Antibody substitutions against a Bacillus oxidoreductase dimerisation domain

How does an antibody grip a surface where acidic, basic and greasy side chains lie side by side? Covering hydrophobic groups is favorable, but polar groups stripped of water need new partners. This is the problem posed by the strands and loops of our target, a molybdenum cofactor oxidoreductase dimerisation domain-containing protein from Bacillus.

Target: MWAVSPNSMIVHPQNGQLIKHEVLDIFGWTWAENPIVSVEVSTDGGENWKEAIVEARKNVEWQKFSFRWLPKSAGEYLIIVRAFDSLGNCQPLTSRRNQVSRAMIFVQNSLDEKNLHPNID

Starting antibody Fv: VH: EVQLVQSGAEVKKPGESLKISCKGSGYTFDDYFIGWVRQMPGKGLEWMGDIVPEIGFIYYSEKFKVQVTISADKSISTAYLQWSSLKASDTAMYYCARRPEEQSLNFDYWGQGTLVTVSS VL: DIVMTQTPLSLSVTPGQPASISCRSSQSLADFFDINYLHWYLQKPGQSPQLLIYEASNRFEGVPDRFSGSGSGTDFTLKISRVEAEDVGVYYCMQDYELPSTFGQGTKVEIK

Predicted starting complex, target first:
């Protein structure tokens, strides 16, 4: 029997969720046979990754993670989460049972007329 | 060393325009929001709004969104607060302060403040 | 909007004695990970505010260990174990759990 590879599950936000443009908590669970020691979150479909807070391993329990983030603009975001265990194993991007956890979300436009986008003079 | 240096005190008349500045140094300007906080004479602190310098997006407090304009020029690491027509009630101390973009959005470093006095 | 309420609004302390300031929020400031998005600032006379405590209990760099924060959910406390002359000023709590960020009314600490 092979050791359980790193896995994750996004609890919030849910795939397809429409989010007001405000502070967003990305959170959920990670698990593996070996302790999860790092969790990374991408808000841009895997182009850039930031480190999330991950709970220290307690016995064999699943470990919480969270990443708190204020989106820079309205629009679509592909949230991706990947976990790393103490042996250096990580969730693969595709094509495995333990592939990275994903959620596509939609951040609403602000109705504030004073907001300016890049490149507007 | 992280520093936020604001432009000097201003004495203005009602109806005049004003633009005050906040220049950041000692850190990567685009990695942080810049917020503006008002303190009326003898009063507490009020958040006015934040700007995302990288793209120029602004989060305004509802109270202030029609009273002021917040902007930034990231090429010179500077944020601005401006009024098109000052009122006597705009007399206050105005602080800029830096907040992280992720996790805790606390104001970790503050400018020295810009006193704006509006009187006939 | 989350309303932040500080008590007391004014406090006179004998030098060397402890001080305690309460901050209450109109809703919980705790996230899924039980991090509380409540921060404390000190504005000394004639100065800009400075960060003392972030996330309810973490001292910011350079803050003396006589300052400590505690509490969770809706009730938070800032304690100064031994008040010194340089600790006089107005203390503010602030939440960034959601926008708009809101401050308490402030607590003025004086030496008597």
């Amino acid at each position: 029997m092979w050791a359980v590879s790193p896995n994750s599950m996004i609890v919030h936000p849910q795939n397809g969720q429409l989010i007001k443009h405000e502070v967003l908590d990305i959170f959920g669970w990670t698990w593996a046979e070996n302790p999860i020691v790092s969790v990374e979150v991408s808000t841009d479909g895997g182009e850039n990754w930031k480190e999330a807070i991950v709970e220290a391993r307690k016995n064999v329990e699943w470990q919480k993670f969270s990443f708190r983030w204020l989106p820079k603009s309205a629009g679509e975001y592909l949230i991706i989460v990947r976990a790393f265990d103490s042996l250096g194993n990580c969730q693969p991007l595709t094509s495995r049972r333990n592939q990275v956890s994903r959620a596509m979300i939609f951040v609403q436009n602000s109705l504030d007329e004073k907001n300016l986008h890049p490149n507007i003079d | 060393e992280v520093q936020l240096v604001q432009s000097g005190a201003e004495v203005k008349k009602p109806g005049e325009s004003l633009k005050i500045s906040c220049k950041g140094s000692g850190y990567t300007f685009d990695d942080y929001f810049i917020g503006w906080v008002r303190q009326m004479p003898g009063k507490g602190l009020e958040w006015m709004g934040d700007i995302v310098p990288e793209i120029g997006f602004i989060y305004y407090s509802e109270k202030f969104k029609v009273q002021v304009t917040i902007s930034a020029d990231k090429s010179i690491s500077t944020a601005y607060l401006q009024w098109s027509s000052l009122k006597a009630s705009d007399t206050a101390m105005y602080y800029c302060a830096r907040r992280p973009e992720e996790q805790s959005l606390n104001f970790d470093y503050w400018g020295q403040g810009t006193l704006v006095t509006v009187s006939s | 909007d989350i309303v932040m309420t500080q008590t007391p609004l004014s406090l006179s302390v004998t030098p060397g004695q402890p001080a305690s300031i309460s901050c209450r929020s109109s809703q919980s400031l705790a996230d899924f990970f039980d991090i509380n998005y409540l921060h404390w600032y000190l504005q000394k006379p004639g100065q800009s505010p400075q960060l003392l405590i972030y996330e309810a209990s973490n001292r910011f760099e350079g803050v003396p260990d006589r300052f400590s924060g505690s509490g969770s959910g809706t009730d938070f406390t800032l304690k100064i174990s031994r008040v010194e002359a340089e600790d006089v000023g107005v203390y503010y709590c602030m939440q960034d759990y959601e926008l708009p960020s809101t401050f308490g009314q402030g607590t003025k600490v004086e030496i008597k």

Nothing here is measured in a laboratory: the structures are predicted, and each effect is judged from the computed interface. Antibody residues are marked heavy or light and numbered sequentially along each chain; unmarked residues belong to the target. Each candidate is built on the running best, initially the starting design.

Problem 1. Heavy E101 forms a salt bridge with K72, and heavy L105, also in CDR-H3, rests on L70. True or false: heavy E101F with heavy L105W would boost predicted affinity.

Solution. False; predicted affinity falls sharply, and no reliable pose emerges. Lost charge pairing or added bulk could be responsible.

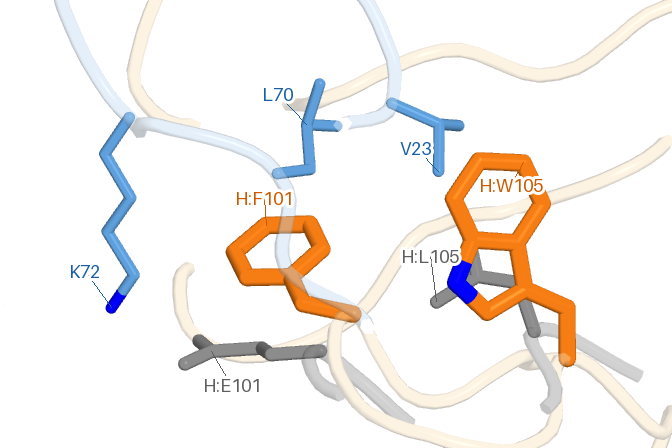
Heavy E101F and heavy L105W, with old side chains gray, new ones orange, and target V23, L70 and K72 blue. Each close-up shows one of several predicted models, with close polar atoms joined by dashes; the text goes by what most predictions agree on, which may be fewer bonds.

Problem 2. Heavy I55 in CDR-H2 lies against K72, and heavy L105 against L70. Does heavy I55D with heavy L105S compromise recognition?

Solution. Yes, predicted recognition suffers badly. The complex cannot be placed with confidence, perhaps because polar groups replace hydrophobic contacts.

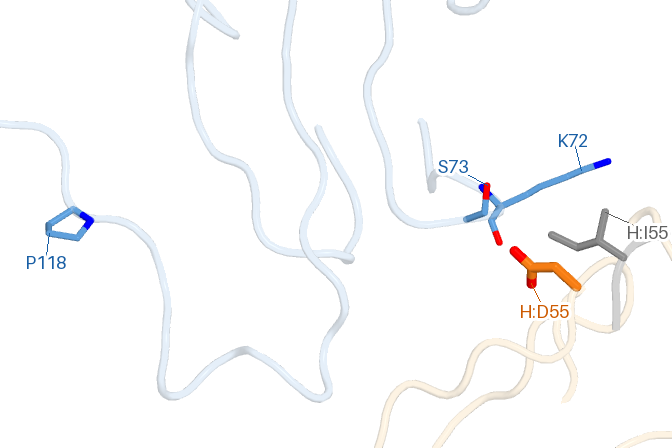
Heavy I55D with K72, S73 and P118.

Problem 3. Light F33 in CDR-L1 covers I53, V54, E55, K64, F65 and S66, while heavy L105 meets L70. Compared with the running best, does light F33Y with heavy L105W improve binding?

Solution. No, modelled binding declines steeply, leaving no trustworthy pose. Every candidate so far replaces heavy L105, which suggests that the leucine matters, although none changes it alone.

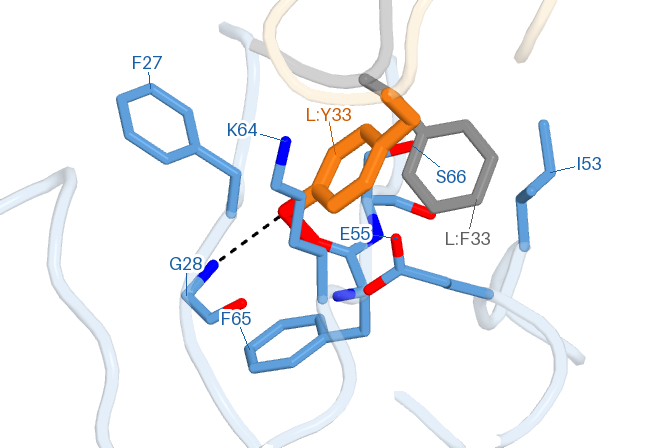
Light F33Y with I53, E55, K64, F65 and S66.

Problem 4. In CDR-H2, heavy I55 touches K72 and the backbone of heavy I58 hydrogen-bonds to N115. Does heavy I55H with heavy I58P push affinity up or down?

Solution. Up, in the prediction, and this becomes the running best. The histidine finds no steady partner, and the proline only grazes S110. Elsewhere, contacts with K114 and N115 are lost, while heavy L105 reaches V23 and light L99 reaches E22. The gain may come from the antibody settling differently.

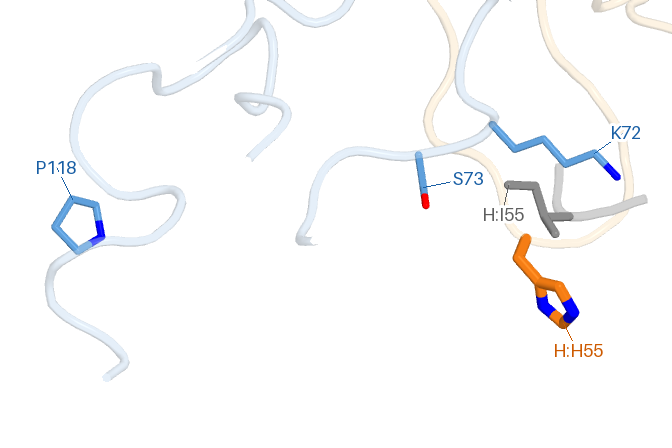
Heavy I55H with K72, S73 and P118.

Problem 5. Heavy F33 in CDR-H1 touches L70. Heavy Y59 in CDR-H2 lies against H21 and L70, hydrogen-bonding to H21 and the P71 backbone. True or false: heavy F33H with heavy Y59F would boost affinity.

Solution. False; computed affinity goes down. Both rings keep their packing, but the tyrosine's hydrogen bonds vanish. The missing hydroxyl is a plausible cause, as is the more polar histidine beside L70.

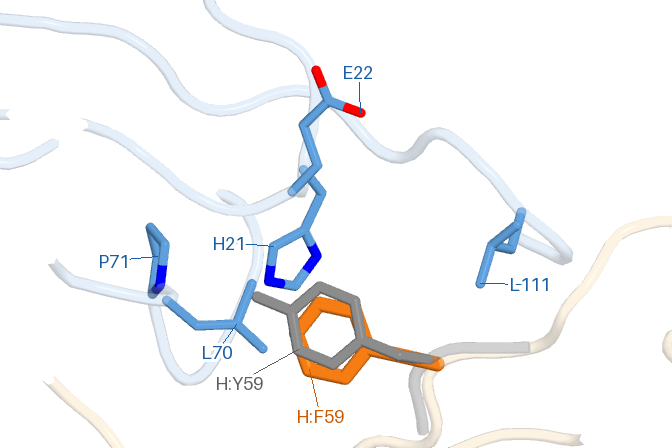
Heavy Y59F with H21, L70 and P71.

Problem 6. Light D96 in CDR-L3 holds R68 through a salt bridge and a backbone hydrogen bond. Does light D96W compromise recognition?

Solution. Yes, predicted recognition is severely compromised, with no dependable pose. A bulky, neutral indole probably deprives the arginine of its countercharge and may crowd it.

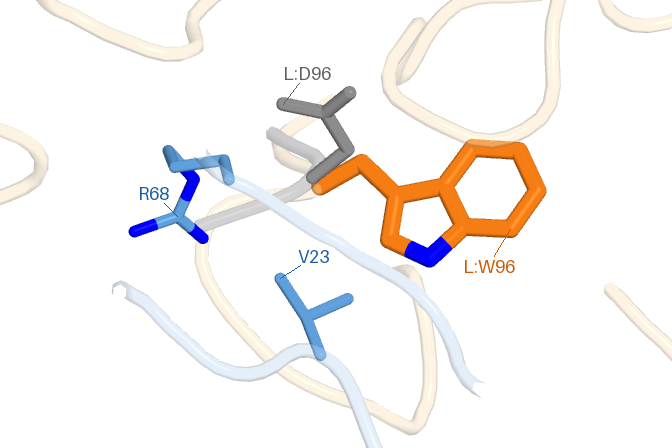
Light D96W with V23 and R68.

Problem 7. Light D31 in CDR-L1 sits near D25, another acid. Does the light D31N version bind better than the running best?

Solution. Yes, modelled binding improves, and the substitution is kept. Asparagine hydrogen-bonds to D25 and S66. An amide of nearly the same size apparently turns repulsion into attraction.

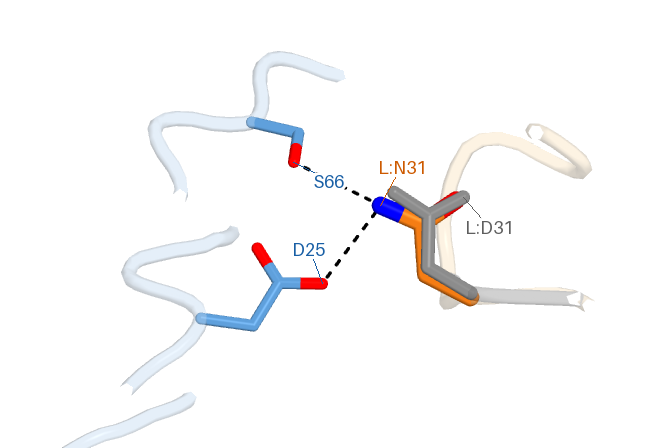
Light D31N with D25 and S66.

Problem 8. Light F33 spans I53 to E55 and the strand residues K64 to S66. Which way does light F33L push affinity?

Solution. Up, by a large predicted margin, giving a new running best. Leucine retains I53, K64, F65 and S66 but releases V54 and E55, while heavy F33 and heavy E101 gain packing against K72. The smaller, branched side chain may let the whole interface seat better.

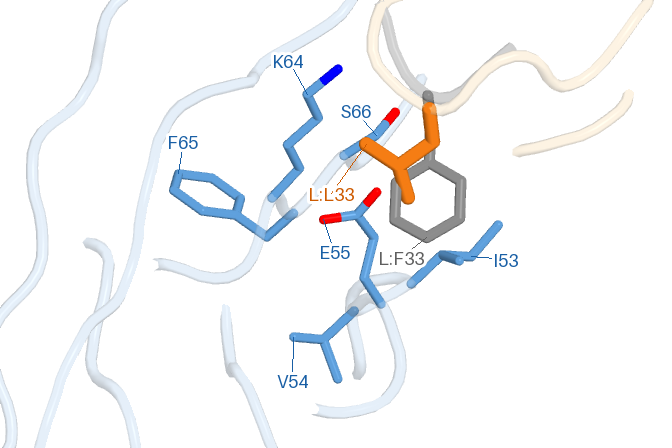
Light F33L with I53, V54, E55, K64, F65 and S66.

Problem 9. Light F32 in CDR-L1 lies on F27, G28, W29 and K64, beside light L33 on I53 and K64 to S66. True or false: light F32S with light L33H would boost affinity.

Solution. False; predicted affinity drops greatly. Histidine adds hydrogen bonds to S66 and the K64 backbone, but serine scarcely reaches the target, and light N31 loses its bonds to D25 and S66. The new polar contacts seem a poor exchange for hydrophobic burial.

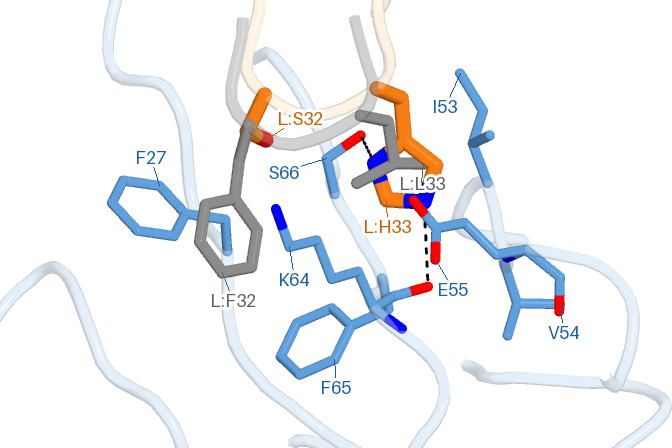
Light F32S and light L33H with F27, I53, K64 and S66.

Problem 10. Heavy F33 now touches L70 and K72, and heavy H55 has come to rest on K72 and S73. Does heavy F33Y with heavy H55T compromise recognition?

Solution. No, computed recognition improves, and both are carried forward. Tyrosine hydrogen-bonds to the L70 backbone and threonine to the K72 backbone, each still packing against this loop. Hydroxyls probably suit its exposed main chain, though neither substitution can be credited separately.

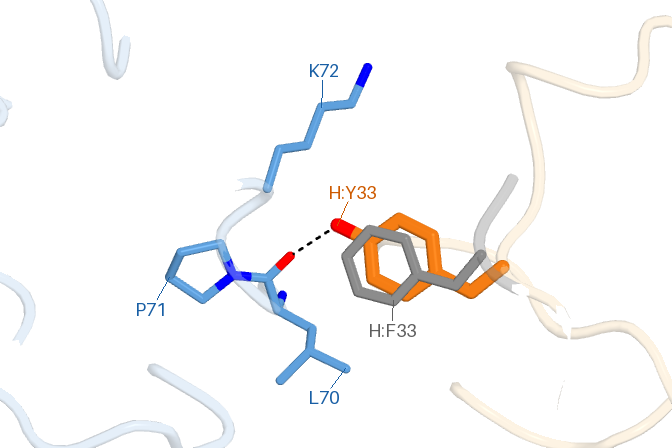
Heavy F33Y with L70, P71 and K72.

Problem 11. Light F32 covers F27, G28, W29 and K64. Light L99 in CDR-L3 touches E22 and V23, its backbone bonding to E22. Does light F32Y with light L99K improve binding over the running best?

Solution. No, predicted binding is far weaker. Tyrosine trades packing against W29 for a hydrogen bond. Lysine touches E22 and L70 but loses V23 and the backbone bond, and heavy L105 also leaves V23. Added polarity at either position may disturb hydrophobic packing.

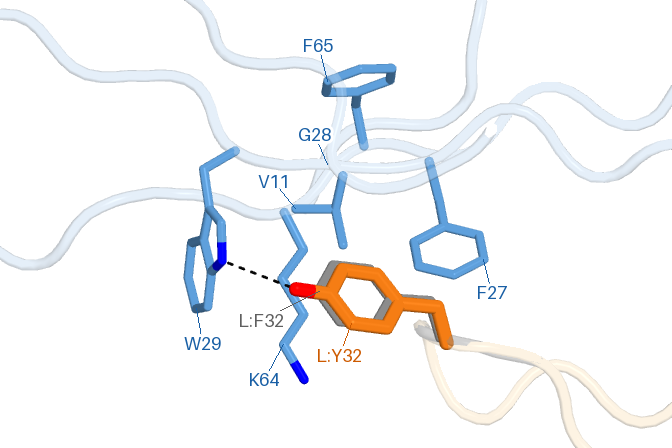
Light F32Y with F27, G28, W29 and K64.

Problem 12. Heavy E102 in CDR-H3 pairs with K50 and leans on F67 and W69. Does heavy E102D move affinity up or down?

Solution. Neither direction, the prediction suggests. Aspartate keeps the salt bridge and the aromatic neighbors, so a shorter acid appears sufficient. The running best keeps glutamate.

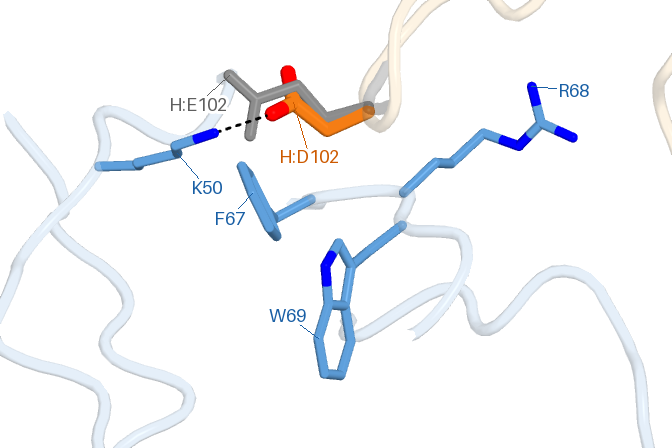
Heavy E102D with K50, F67 and W69.

Problem 13. Light D96 still engages R68 through its charge and its backbone. True or false: light D96E would boost affinity.

Solution. False; expected affinity stays level, and aspartate remains. Glutamate makes the same interactions. Together with the tryptophan result, this suggests that charge matters more here than exact length.

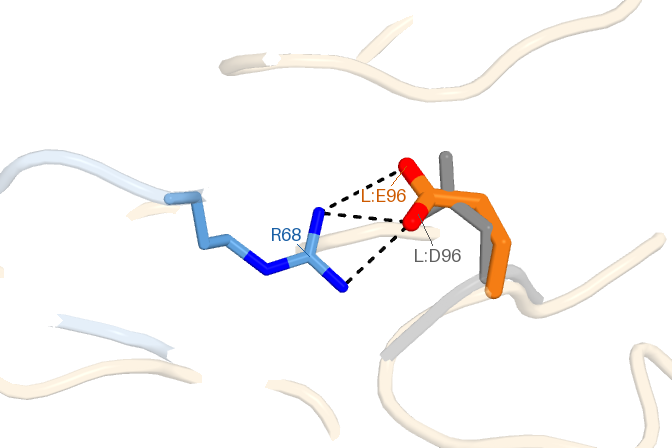
Light D96E with R68.

Problem 14. Heavy F57 in CDR-H2 rests against H21, K72, S73 and A74. Does heavy F57Y compromise recognition?

Solution. No, modelled recognition is essentially unaffected, and phenylalanine stays. Tyrosine bonds to the backbones of Q108 and S110 but leaves H21, while heavy Y33 loses K72. The gains and losses may cancel.

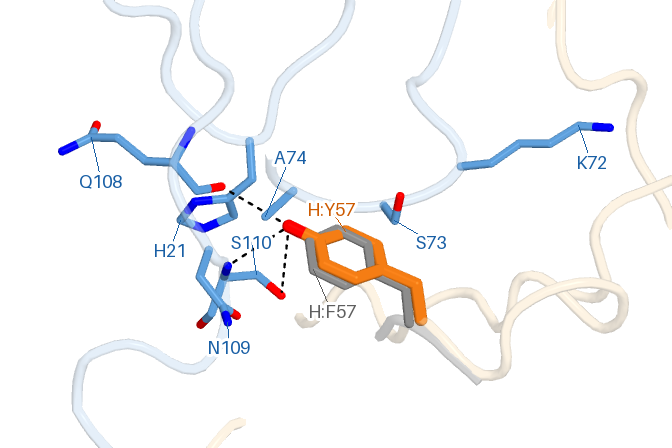
Heavy F57Y with H21, K72, S73, A74, Q108 and S110.

Problem 15. Heavy P58 in CDR-H2 lightly brushes H21, S110 and I120. Does the heavy P58T version bind better than the running best?

Solution. No, predicted binding is on a par, so proline is retained. Threonine only skims S110, and neither side chain seems to contribute much directly.

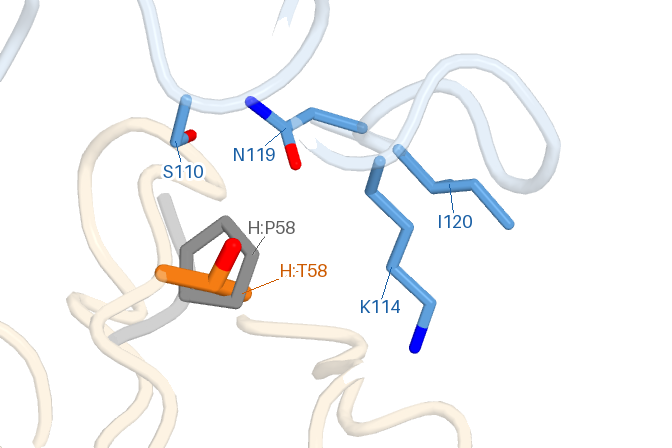
Heavy P58T with S110 and I120.

Problem 16. Heavy Q103 in CDR-H3 touches I53 and F67 and hydrogen-bonds to the E51 and R68 backbones. Light L99 meets E22 and V23. Does heavy Q103T with light L99R push affinity up or down?

Solution. Down, and steeply, by prediction. Threonine keeps only a main-chain bond with R68, and arginine abandons E22 and V23 for L70. Either the shorter reach or the lost leucine could explain this; lysine at light 99 also accompanies a large decline.

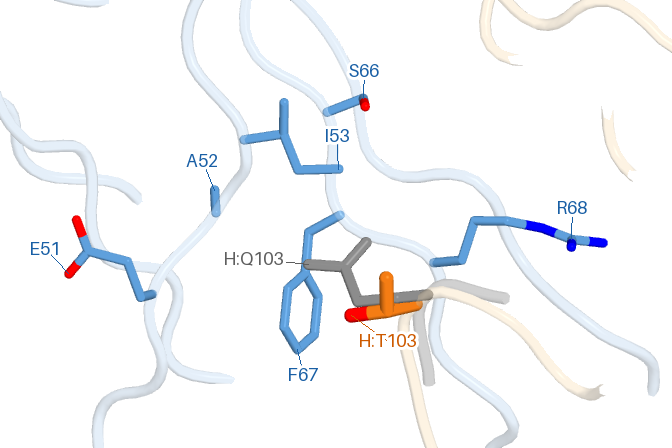
Heavy Q103T with E51, I53, F67 and R68.

Problem 17. Heavy E101 now forms salt bridges with K50 and K72 and a main-chain hydrogen bond with L70. True or false: heavy E101T would boost affinity.

Solution. False; computed affinity stays about level, and glutamate is kept. The salt bridges disappear, the L70 bond survives, and the heavy P58 backbone gains a bond to S110. These charge pairs may barely repay the cost of shedding water.

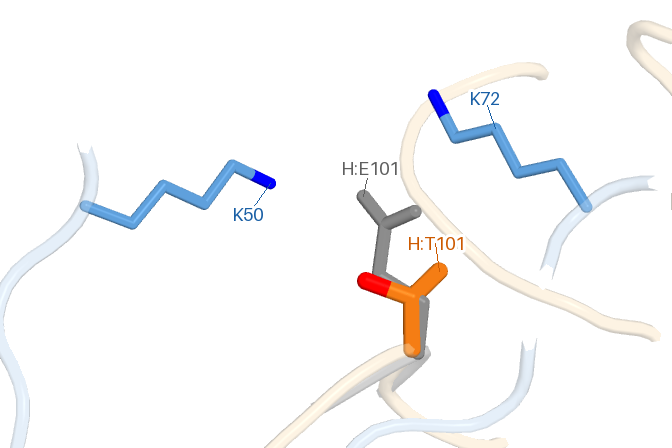
Heavy E101T with K50 and K72.

The best design overall is candidate 10, predicted to bind far better than the start, with a confidently modelled interface. Relative to the start, it carries heavy F33Y, heavy I55T, heavy I58P, light D31N and light F33L.

Its sequence: VH: EVQLVQSGAEVKKPGESLKISCKGSGYTFDDYYIGWVRQMPGKGLEWMGDIVPETGFPYYSEKFKVQVTISADKSISTAYLQWSSLKASDTAMYYCARRPEEQSLNFDYWGQGTLVTVSS VL: DIVMTQTPLSLSVTPGQPASISCRSSQSLANFLDINYLHWYLQKPGQSPQLLIYEASNRFEGVPDRFSGSGSGTDFTLKISRVEAEDVGVYYCMQDYELPSTFGQGTKVEIK

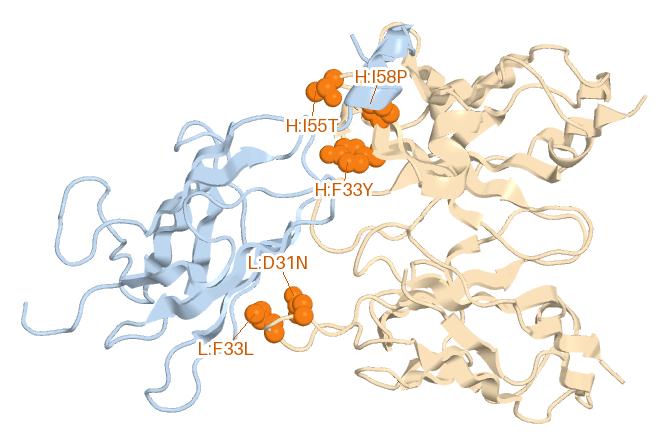
The whole final complex, with the target pale blue, the antibody pale orange and side chains that differ from the start as orange spheres.

What does this target want from a binder? Along its strands, the predictions favor a neutral amide at light 31 facing D25, phenylalanine at light 32 over F27 and W29, and leucine rather than phenylalanine at light 33 beside I53. An acid of either length serves at light 96 against R68 and at heavy 102 against K50.

Around the loop from L70 to K72, they favor side chains that both pack and offer a hydroxyl to the backbone: heavy Y33, heavy T55 and heavy Y59. They also favor keeping the long amide of heavy Q103, and the leucines at heavy 105 and light 99 near V23. These preferences, like that at light 32, rest on paired substitutions and are less certain. Heavy 57, 58 and 101 each tolerate an alternative.

The predictions argue against an acid facing D25 or a bulky neutral residue in place of the partner of R68. More tentatively, they discourage making light 32 or light 99 polar, or replacing heavy L105 with something much larger or smaller. New hydrogen bonds appear most useful where the existing packing survives.